The target is the cell shape determination protein CcmA from a Marinimicrobia bacterium.

Target sequence: MSLLNNKNNNISSIVGPEMEIKGDVSVKGDLLIYGTIHGDVKSSGDIITAKDSVINGNMESQNASISGKIKGNLAIKSKITLKKNAHLEGDLKAAIITLEEGAKFDGMCSMVNQKLNNATTINRSFKTANEQV

Starting minibinder sequence: LRYRIPGYGKRIRVIAYDDEESGKILIEIVMSASVSRVLNKVLKLASRLGLELRISYFKRKKTGEEAYNMFILVDNEEQLEKIIREIEKSL

Structure prediction before any mutation:
Amino acid sequence: MSLLNNKNNNISSIVGPEMEIKGDVSVKGDLLIYGTIHGDVKSSGDIITAKDSVINGNMESQNASISGKIKGNLAIKSKITLKKNAHLEGDLKAAIITLEEGAKFDGMCSMVNQKLNNATTINRSFKTANEQV
Amino acid sequence: LRYRIPGYGKRIRVIAYDDEESGKILIEIVMSASVSRVLNKVLKLASRLGLELRISYFKRKKTGEEAYNMFILVDNEEQLEKIIREIEKSL
Repeated sequence: MSLLNNKNNNISSIVGPEMEIKGDVSVKGDLLIYGTIHGDVKSSGDIITAKDSVINGNMESQNASISGKIKGNLAIKSKITLKKNAHLEGDLKAAIITLEEGAKFDGMCSMVNQKLNNATTINRSFKTANEQV
Repeated sequence: LRYRIPGYGKRIRVIAYDDEESGKILIEIVMSASVSRVLNKVLKLASRLGLELRISYFKRKKTGEEAYNMFILVDNEEQLEKIIREIEKSL
């Protein structure tokens, strides 16, 4: 197996902290996001978002490590970690989902690496803290 | 009501009951964000079982404590027992 093939499949790209992108982003290889993206984000590799990053749109990747804010739906082929400053509003599809203490998540989780049942969508209103019995 | 775990020194409550809308068993879990270790163990088991779940974050009005509410649909009692046992081992 050639070293060049592995190197080409893992080329990193960076969205710097001062960048604000209005539009879709598509990357071959890994993507590091420090700035703001208003649009959908697609990577053939891993996506890492920094603490102050903001993404308003949907995201697709192989793996993901989230430390910033995302408003949209995530489709992750394998593993996602929501780190302590993460805030996800939307639905998450992944094989393995980890939430570190402090991570905030509101949405549906679907585990896609298994044979999916003909699952009924969970449609329940969330209770306030004072109404937990 | 199929099941209820008392919060044994922990900020975790579990209620499970038959869900007429899906024909499955619905598990509702409320837990403090400070015990996210339990949350992650449940997520790992749900992944093995191919289950869907909903998570919501909220803040308790009186104390300001951050918490998660989880809804899990399981197909049968065997899956229910696996989820419950995992939570009980973590208490």

All structures and binding effects described here are computed predictions, not measurements.

The first mutant carries the binder edits Asn40→Gly, Arg60→Tyr and Glu66→Gln. Asn40, in the first helix, lies against target Thr98 and Leu99 and hydrogen-bonds to the Leu99 backbone. Glu66 grazes target Lys104, and Arg60 has no lasting partner. The calculation strongly disfavors the mutant and yields no reliable complex. Glycine removes the hydrogen-bonding side chain and may loosen the helix, although the other edits could contribute.

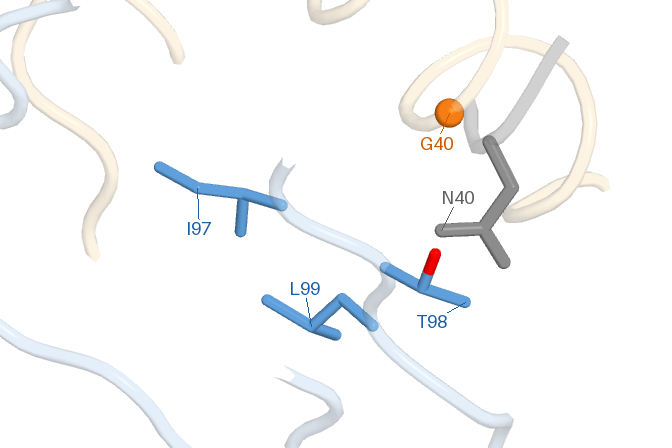
Binder Asn40→Gly near target Ile97, Thr98 and Leu99, with the old side chain gray, the new one orange and target residues blue. The close-ups each come from a single predicted structure, whose polar contacts are dashed; the text counts only contacts that most of the models share.

The next mutant pairs Gly50→Tyr, at a loop position that brushes target Gln114, with Leu73→Phe, at a fifth-strand position resting on target Thr120 and Ile122. It is superior by the score and becomes the parent sequence. In a shifted pose, Phe73 meets target Met108, Ile122 and Phe126, a hydrophobic group that plausibly suits an aromatic ring. Tyr50 makes only light contact, but binder Leu51 gains a backbone hydrogen bond with target Met111.

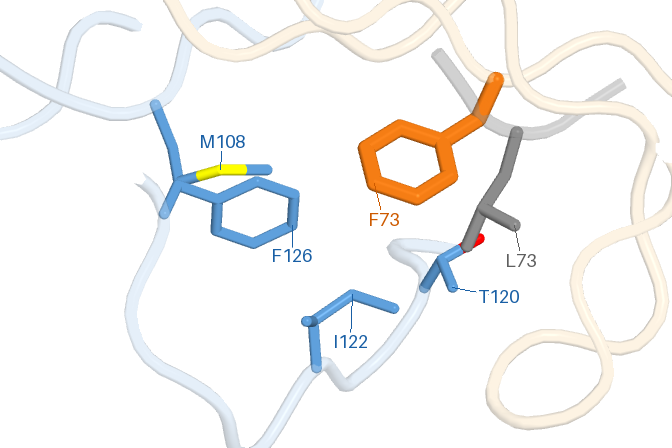
Binder Leu73→Phe with target Met108, Thr120, Ile122 and Phe126.

Ser34→Arg, Glu52→Pro and Ser56→Lys follow. Ser34 lightly touches target Glu101, and Ser56 skims target Phe105 and Asp106. Glu52, just before the fourth strand, hydrogen-bonds to target Ser110 and Thr120. This mutant is inferior by the score. Lys56 settles against Asp106, but Pro52 rests only on target Ile122, and several binder contacts with target Met111 disappear. Those losses may outweigh what the lysine adds.

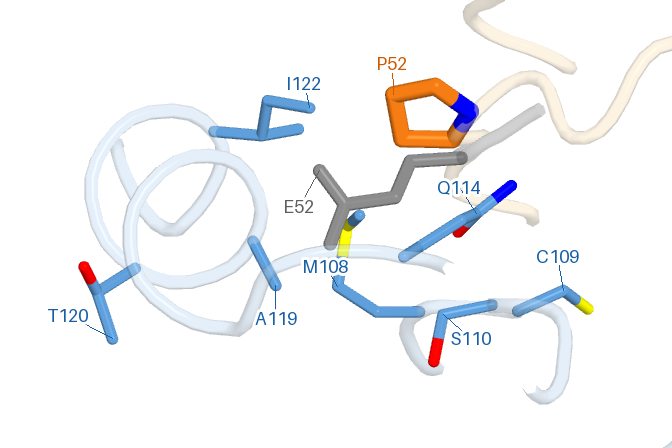
Binder Glu52→Pro with target Met108, Cys109, Ser110, Ala119, Thr120 and Ile122.

Of the residues replaced in Tyr17→Arg, Ala33→Ser and Phe71→Leu, only Phe71 has a firm partner, target Phe126, while Ala33 grazes target Glu101. The score is essentially unchanged, and the parent sequence stays. Leu71 makes no steady contact, and binder Glu21 loses its salt bridge to target Arg124, which suggests that neither interaction is indispensable.

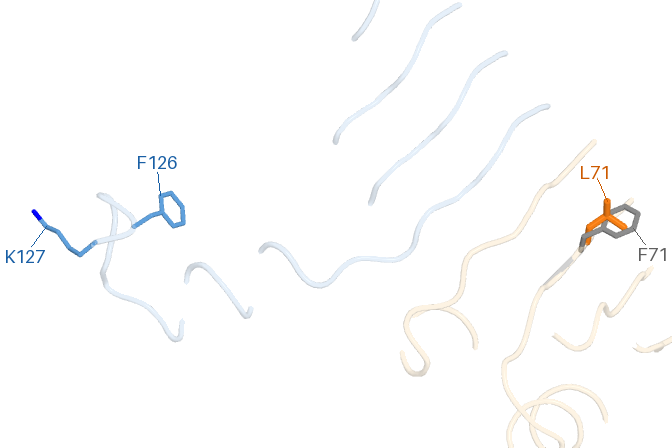
Binder Phe71→Leu beside target Phe126 and Lys127.

Arg13→Glu and Arg54→Thr each replace a binder arginine. Arg13 has no stable contact with the target, whereas Arg54 extends from the fourth strand over target Gly107, Met108 and Phe126. By the score the mutant is far inferior, and no dependable pose emerges. Threonine is probably too short to cover that surface, though charge reversal at position 13 might also disturb the binder.

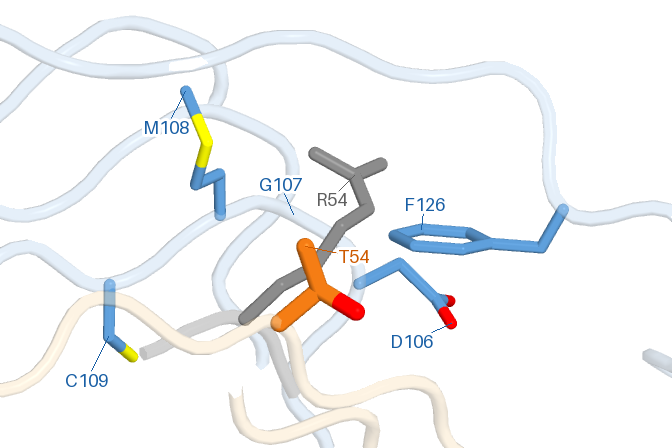
Binder Arg54→Thr with target Asp106, Gly107, Met108, Cys109 and Phe126.

Another mutant combines Tyr57→Leu, Phe71→Met and Phe73→Met. Tyr57 leans on target Lys104, Phe71 on target Phe126, and Phe73 on target Met108, Ile122 and Phe126. The calculation disfavors it heavily and cannot place the binder with confidence. Aliphatic side chains may fail to reproduce the broad, rigid packing of three rings, but the cost of each edit is unresolved.

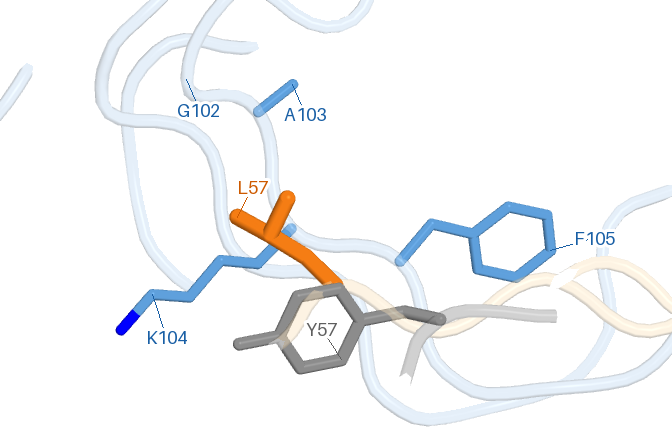
Binder Tyr57→Leu with target Gly102, Ala103, Lys104 and Phe105.

Leu51→Tyr, Leu53→Ala and Tyr68→Ile come next. Leu51 and Leu53 form backbone hydrogen bonds with target Met111 and Cys109, respectively, and Leu53 also packs against Cys109. Tyr68 contacts target Leu99 and hydrogen-bonds to the backbone of target Ala103. The result is much inferior by the score, with no credible complex. Backbone bonds can survive substitution, but isoleucine cannot supply the tyrosine hydroxyl, making position 68 a plausible, unproven cause.

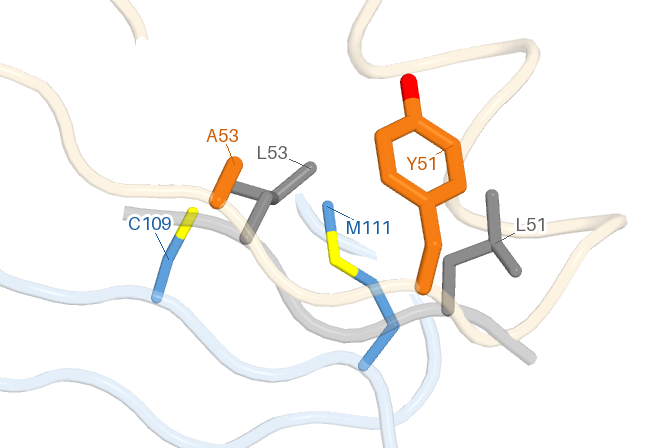
Binder Leu53→Ala and Leu51→Tyr with target Cys109 and Met111.

In the mutant bearing Ser36→Val, Tyr50→Gly and Asn69→Arg, the helical Ser36 starts out against target Glu101. Tyr50 only brushes target Met111 and Val112, as Asn69 does target Lys127 and Thr128. The calculation favors this combination, which becomes the parent sequence. The pose moves, Val36 and binder Asn40 both gain packing against target Leu99, and Arg69 rests on Thr128. Better nonpolar coverage of Leu99 may explain the gain, which comes despite losing binder Leu51's bond to Met111.

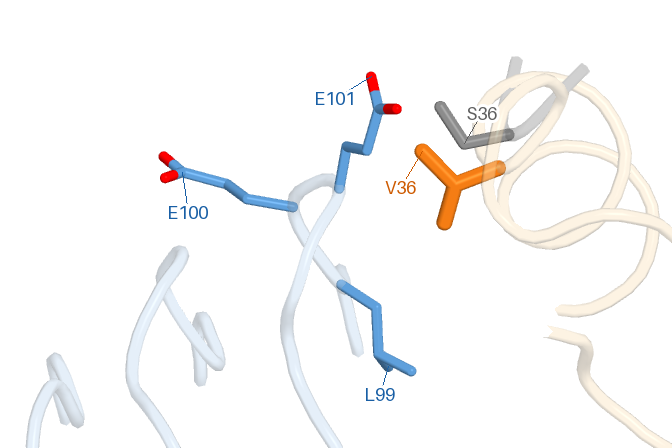
Binder Ser36→Val with target Leu99, Glu100 and Glu101.

Glu28→Arg, Ser56→Pro and Arg69→Asn are then tested together. Glu28 hydrogen-bonds to the backbone of target Ala129, Ser56 skims target Phe105 and Asp106, and Arg69 lies on target Thr128. The mutant is strongly disfavored by the calculation. Arg28 only grazes Ala129, Asn69 has no steady partner, and binder Ile55 loses its backbone bond with target Gly107. Proline lacks an amide hydrogen and restricts the backbone, so it probably distorts the pairing between binder and target strands.

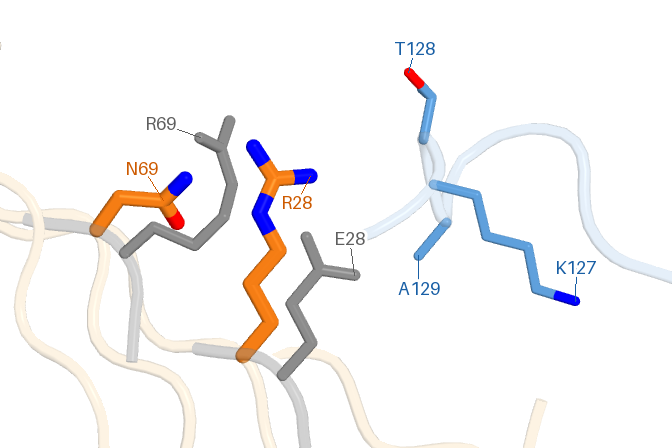
Binder Glu28→Arg and Arg69→Asn with target Lys127, Thr128 and Ala129.

The edits Leu53→Ala, Ser56→Lys and Arg69→Ser revisit familiar positions. Leu53 packs against and backbone-bonds to target Cys109, Ser56 lightly touches target Phe105 and Asp106, and Arg69 contacts target Thr128. The mutant is superior by the score, and all three edits enter the parent sequence. In an altered pose, Ala53 keeps the backbone bond and Ser69 merely brushes target Ala129. Lys56 lies against Asp106, which also gains a salt bridge from binder Arg54, so positive charge around this aspartate is a likely benefit. Alanine at 53 and lysine at 56, both present in earlier disfavored mutants, are evidently acceptable here.

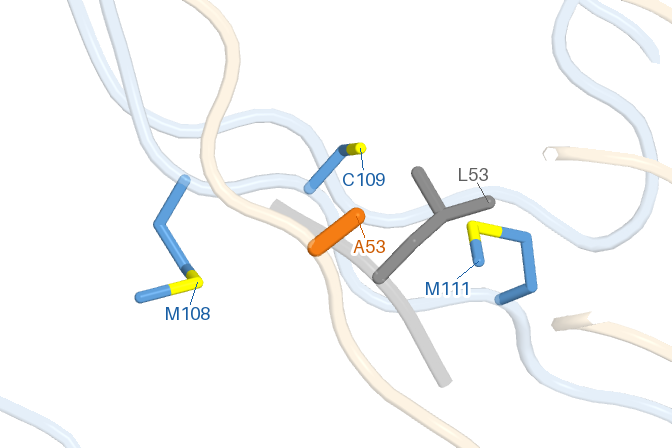
Binder Leu53→Ala with target Met108, Cys109 and Met111.

Glu52→Pro is next paired with Ile55→Val. Glu52 now has only glancing contacts around target Ser110, while Ile55 packs on target Phe105 and Cys109 and backbone-bonds to target Gly107. The calculation shows no clear preference, so neither edit is retained. As the pose shifts, Pro52 meets target Leu116 and Thr120. Val55 keeps Phe105 and Gly107 but gives up Cys109, which binder Leu43 takes over, perhaps in compensation.

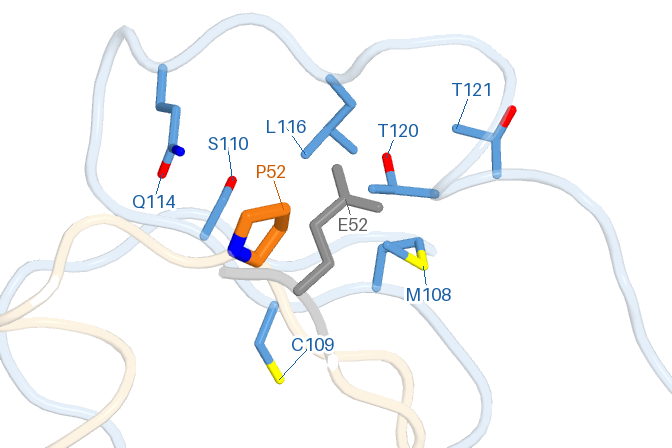
Binder Glu52→Pro with target Met108, Cys109, Ser110, Leu116, Thr120 and Thr121.

Ser34→His and Glu52→Arg alter two loop residues that sit loosely by target Glu101 and Ser110, respectively. By the score, the mutant is level with the parent sequence, which is kept. His34 hydrogen-bonds to Glu101 and Arg52 to the backbone of target Ala119 and Thr120, while binder Ser47 loses its bond to target Ala95. New polar bonds in loops may do little more than replace bonds to water.

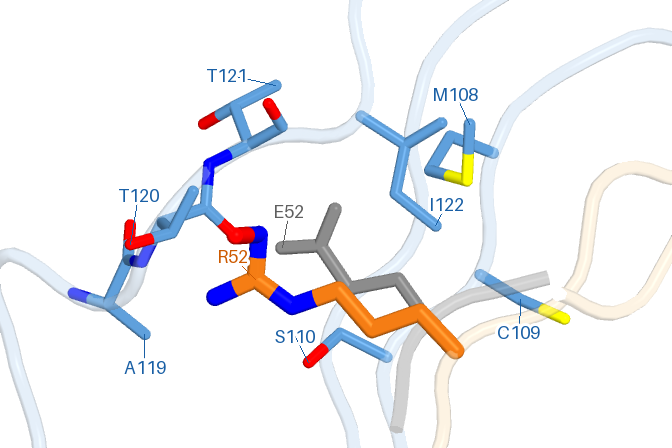
Binder Glu52→Arg with target Met108, Cys109, Ser110 and Ala119 through Ile122.

A further mutant combines Ala46→Leu, Ile55→Val and Phe71→Leu. Ala46 grazes target Met111, Ile55 contacts target Phe105, Gly107 and Cys109, and Phe71 rests on target Phe126. It is favored by the calculation and becomes the parent sequence. Leu46 still only grazes Met111, Leu71 retains Phe126, and Val55 again cedes Cys109 to binder Leu43. Since Val55 and Leu71 each appeared in a neutral mutant, these contacts do not readily explain the gain.

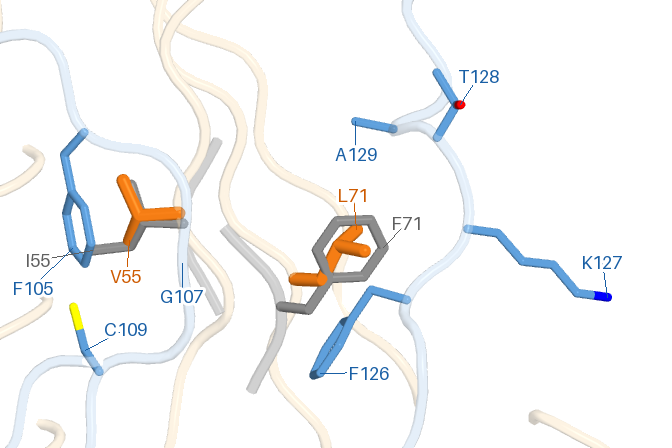
Binder Ile55→Val and Phe71→Leu with target Phe105, Gly107, Cys109 and Phe126 through Ala129.

Ser22→Asn changes a loop residue lightly touching target Arg124, and the accompanying Leu39→Met changes a helical residue packed on target Leu99. The calculation disfavors the pair. Met39 keeps Leu99 and Asn22 has no steady partner, but the pose moves, breaking the salt bridges from binder Asp19 to Arg124 and from binder Arg54 to target Asp106. Binder Lys56 also leaves Asp106. These indirect losses probably account for the decline.

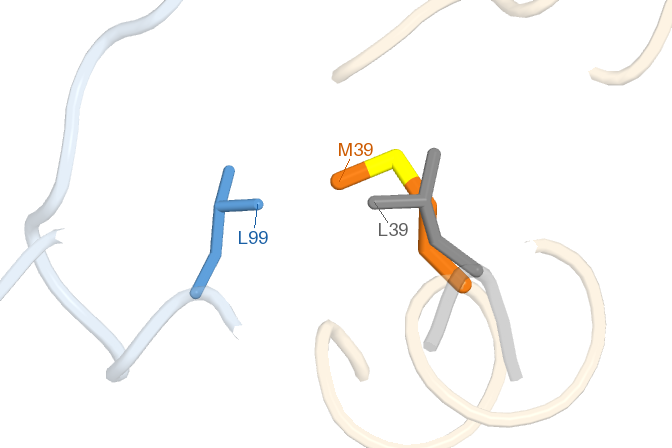
Binder Leu39→Met beside target Leu99.

Glu52→Pro is tried with Ser69→Arg. In this parent sequence, Glu52 lies on target Met108 and hydrogen-bonds to target Ser110, and Ser69 brushes target Ala129. The score hardly moves, and the edits are not adopted. Both new residues make only faint contacts, and packing of binder Asn40 on target Leu99 and binder Leu43 on target Cys109 lapses. Glutamate at 52 thus seems replaceable in this setting.

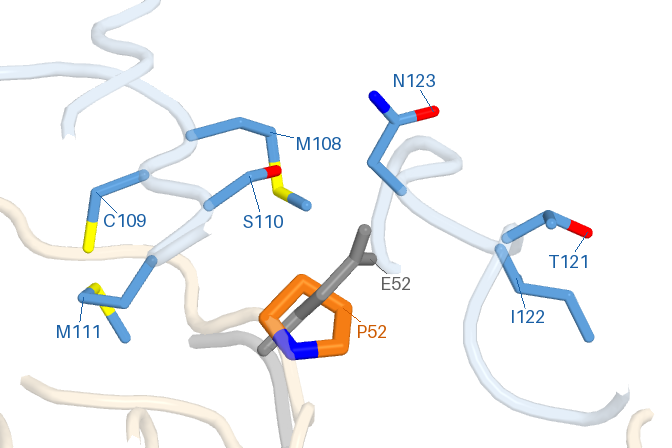
Binder Glu52→Pro with target Met108 through Met111 and Thr121 through Asn123.

Val36→Ser, Val55→Ile and Asp75→Asn form the next combination. Val36 packs on target Leu99 and Glu101, Val55 contacts target Phe105 and Gly107, and Asp75 has no lasting partner. This mutant is far inferior by the score. Ser36 loses Leu99 and only skims target Glu100 and Glu101, while Ile55 reclaims target Cys109 from binder Leu43. Uncovering Leu99 is a reasonable explanation, consistent with the earlier gain when Val36 arrived, although neither mutant isolates that position.

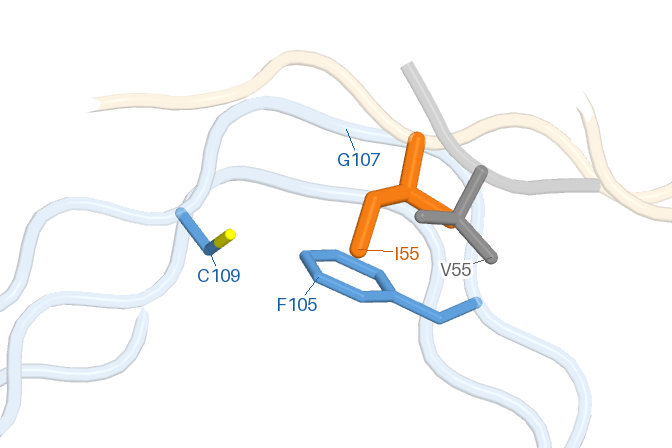
Binder Val55→Ile with target Phe105, Gly107 and Cys109.

The best design is therefore the mutant that introduced Leu46, Val55 and Leu71, which also inherits Val36, Ala53, Lys56, Ser69 and Phe73. It is far superior to the starting design by the score, and its interface is predicted with confidence.

Final sequence: LRYRIPGYGKRIRVIAYDDEESGKILIEIVMSASVVRVLNKVLKLLSRLGLEARVKYFKRKKTGEEAYSMLIFVDNEEQLEKIIREIEKSL

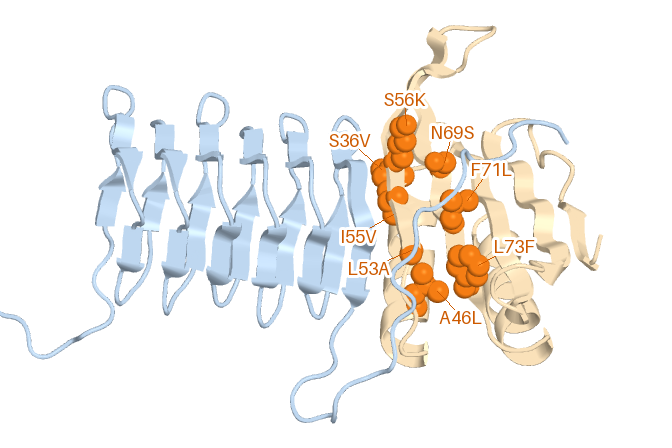
The final complex, with the target pale blue, the binder pale orange and side chains that differ from the start shown as orange spheres.

For this target, the predictions favor a binder strand paired along the target's Phe105–Cys109 segment, with backbone hydrogen bonds from binder positions 53, 55 and 57. Small side chains, Ala53 and Val55, suffice there, while the long, basic Arg54 and Lys56 suit target Asp106. Beside this strand, the favored helix covers target Leu99 with nonpolar Val36 and Leu39 and hydrogen-bonds to its backbone through Asn40, while Leu43 meets target Ile97 and Cys109.

The favored design also keeps binder Tyr57 against target Lys104 and binder Tyr68 bonded to target Ala103. Hydrophobic Leu71 covers target Phe126, and aromatic Phe73 joins acidic Asp19 and Glu21 around target Arg124. Extra polar contacts from binder loop positions 34 and 52 bring no predicted gain. With the caveat that every edit was tested alongside others, the predictions argue against proline within the pairing strand, glycine at 40, serine at 36, a short side chain at 54, and aliphatic replacements for the tyrosines at 57 and 68.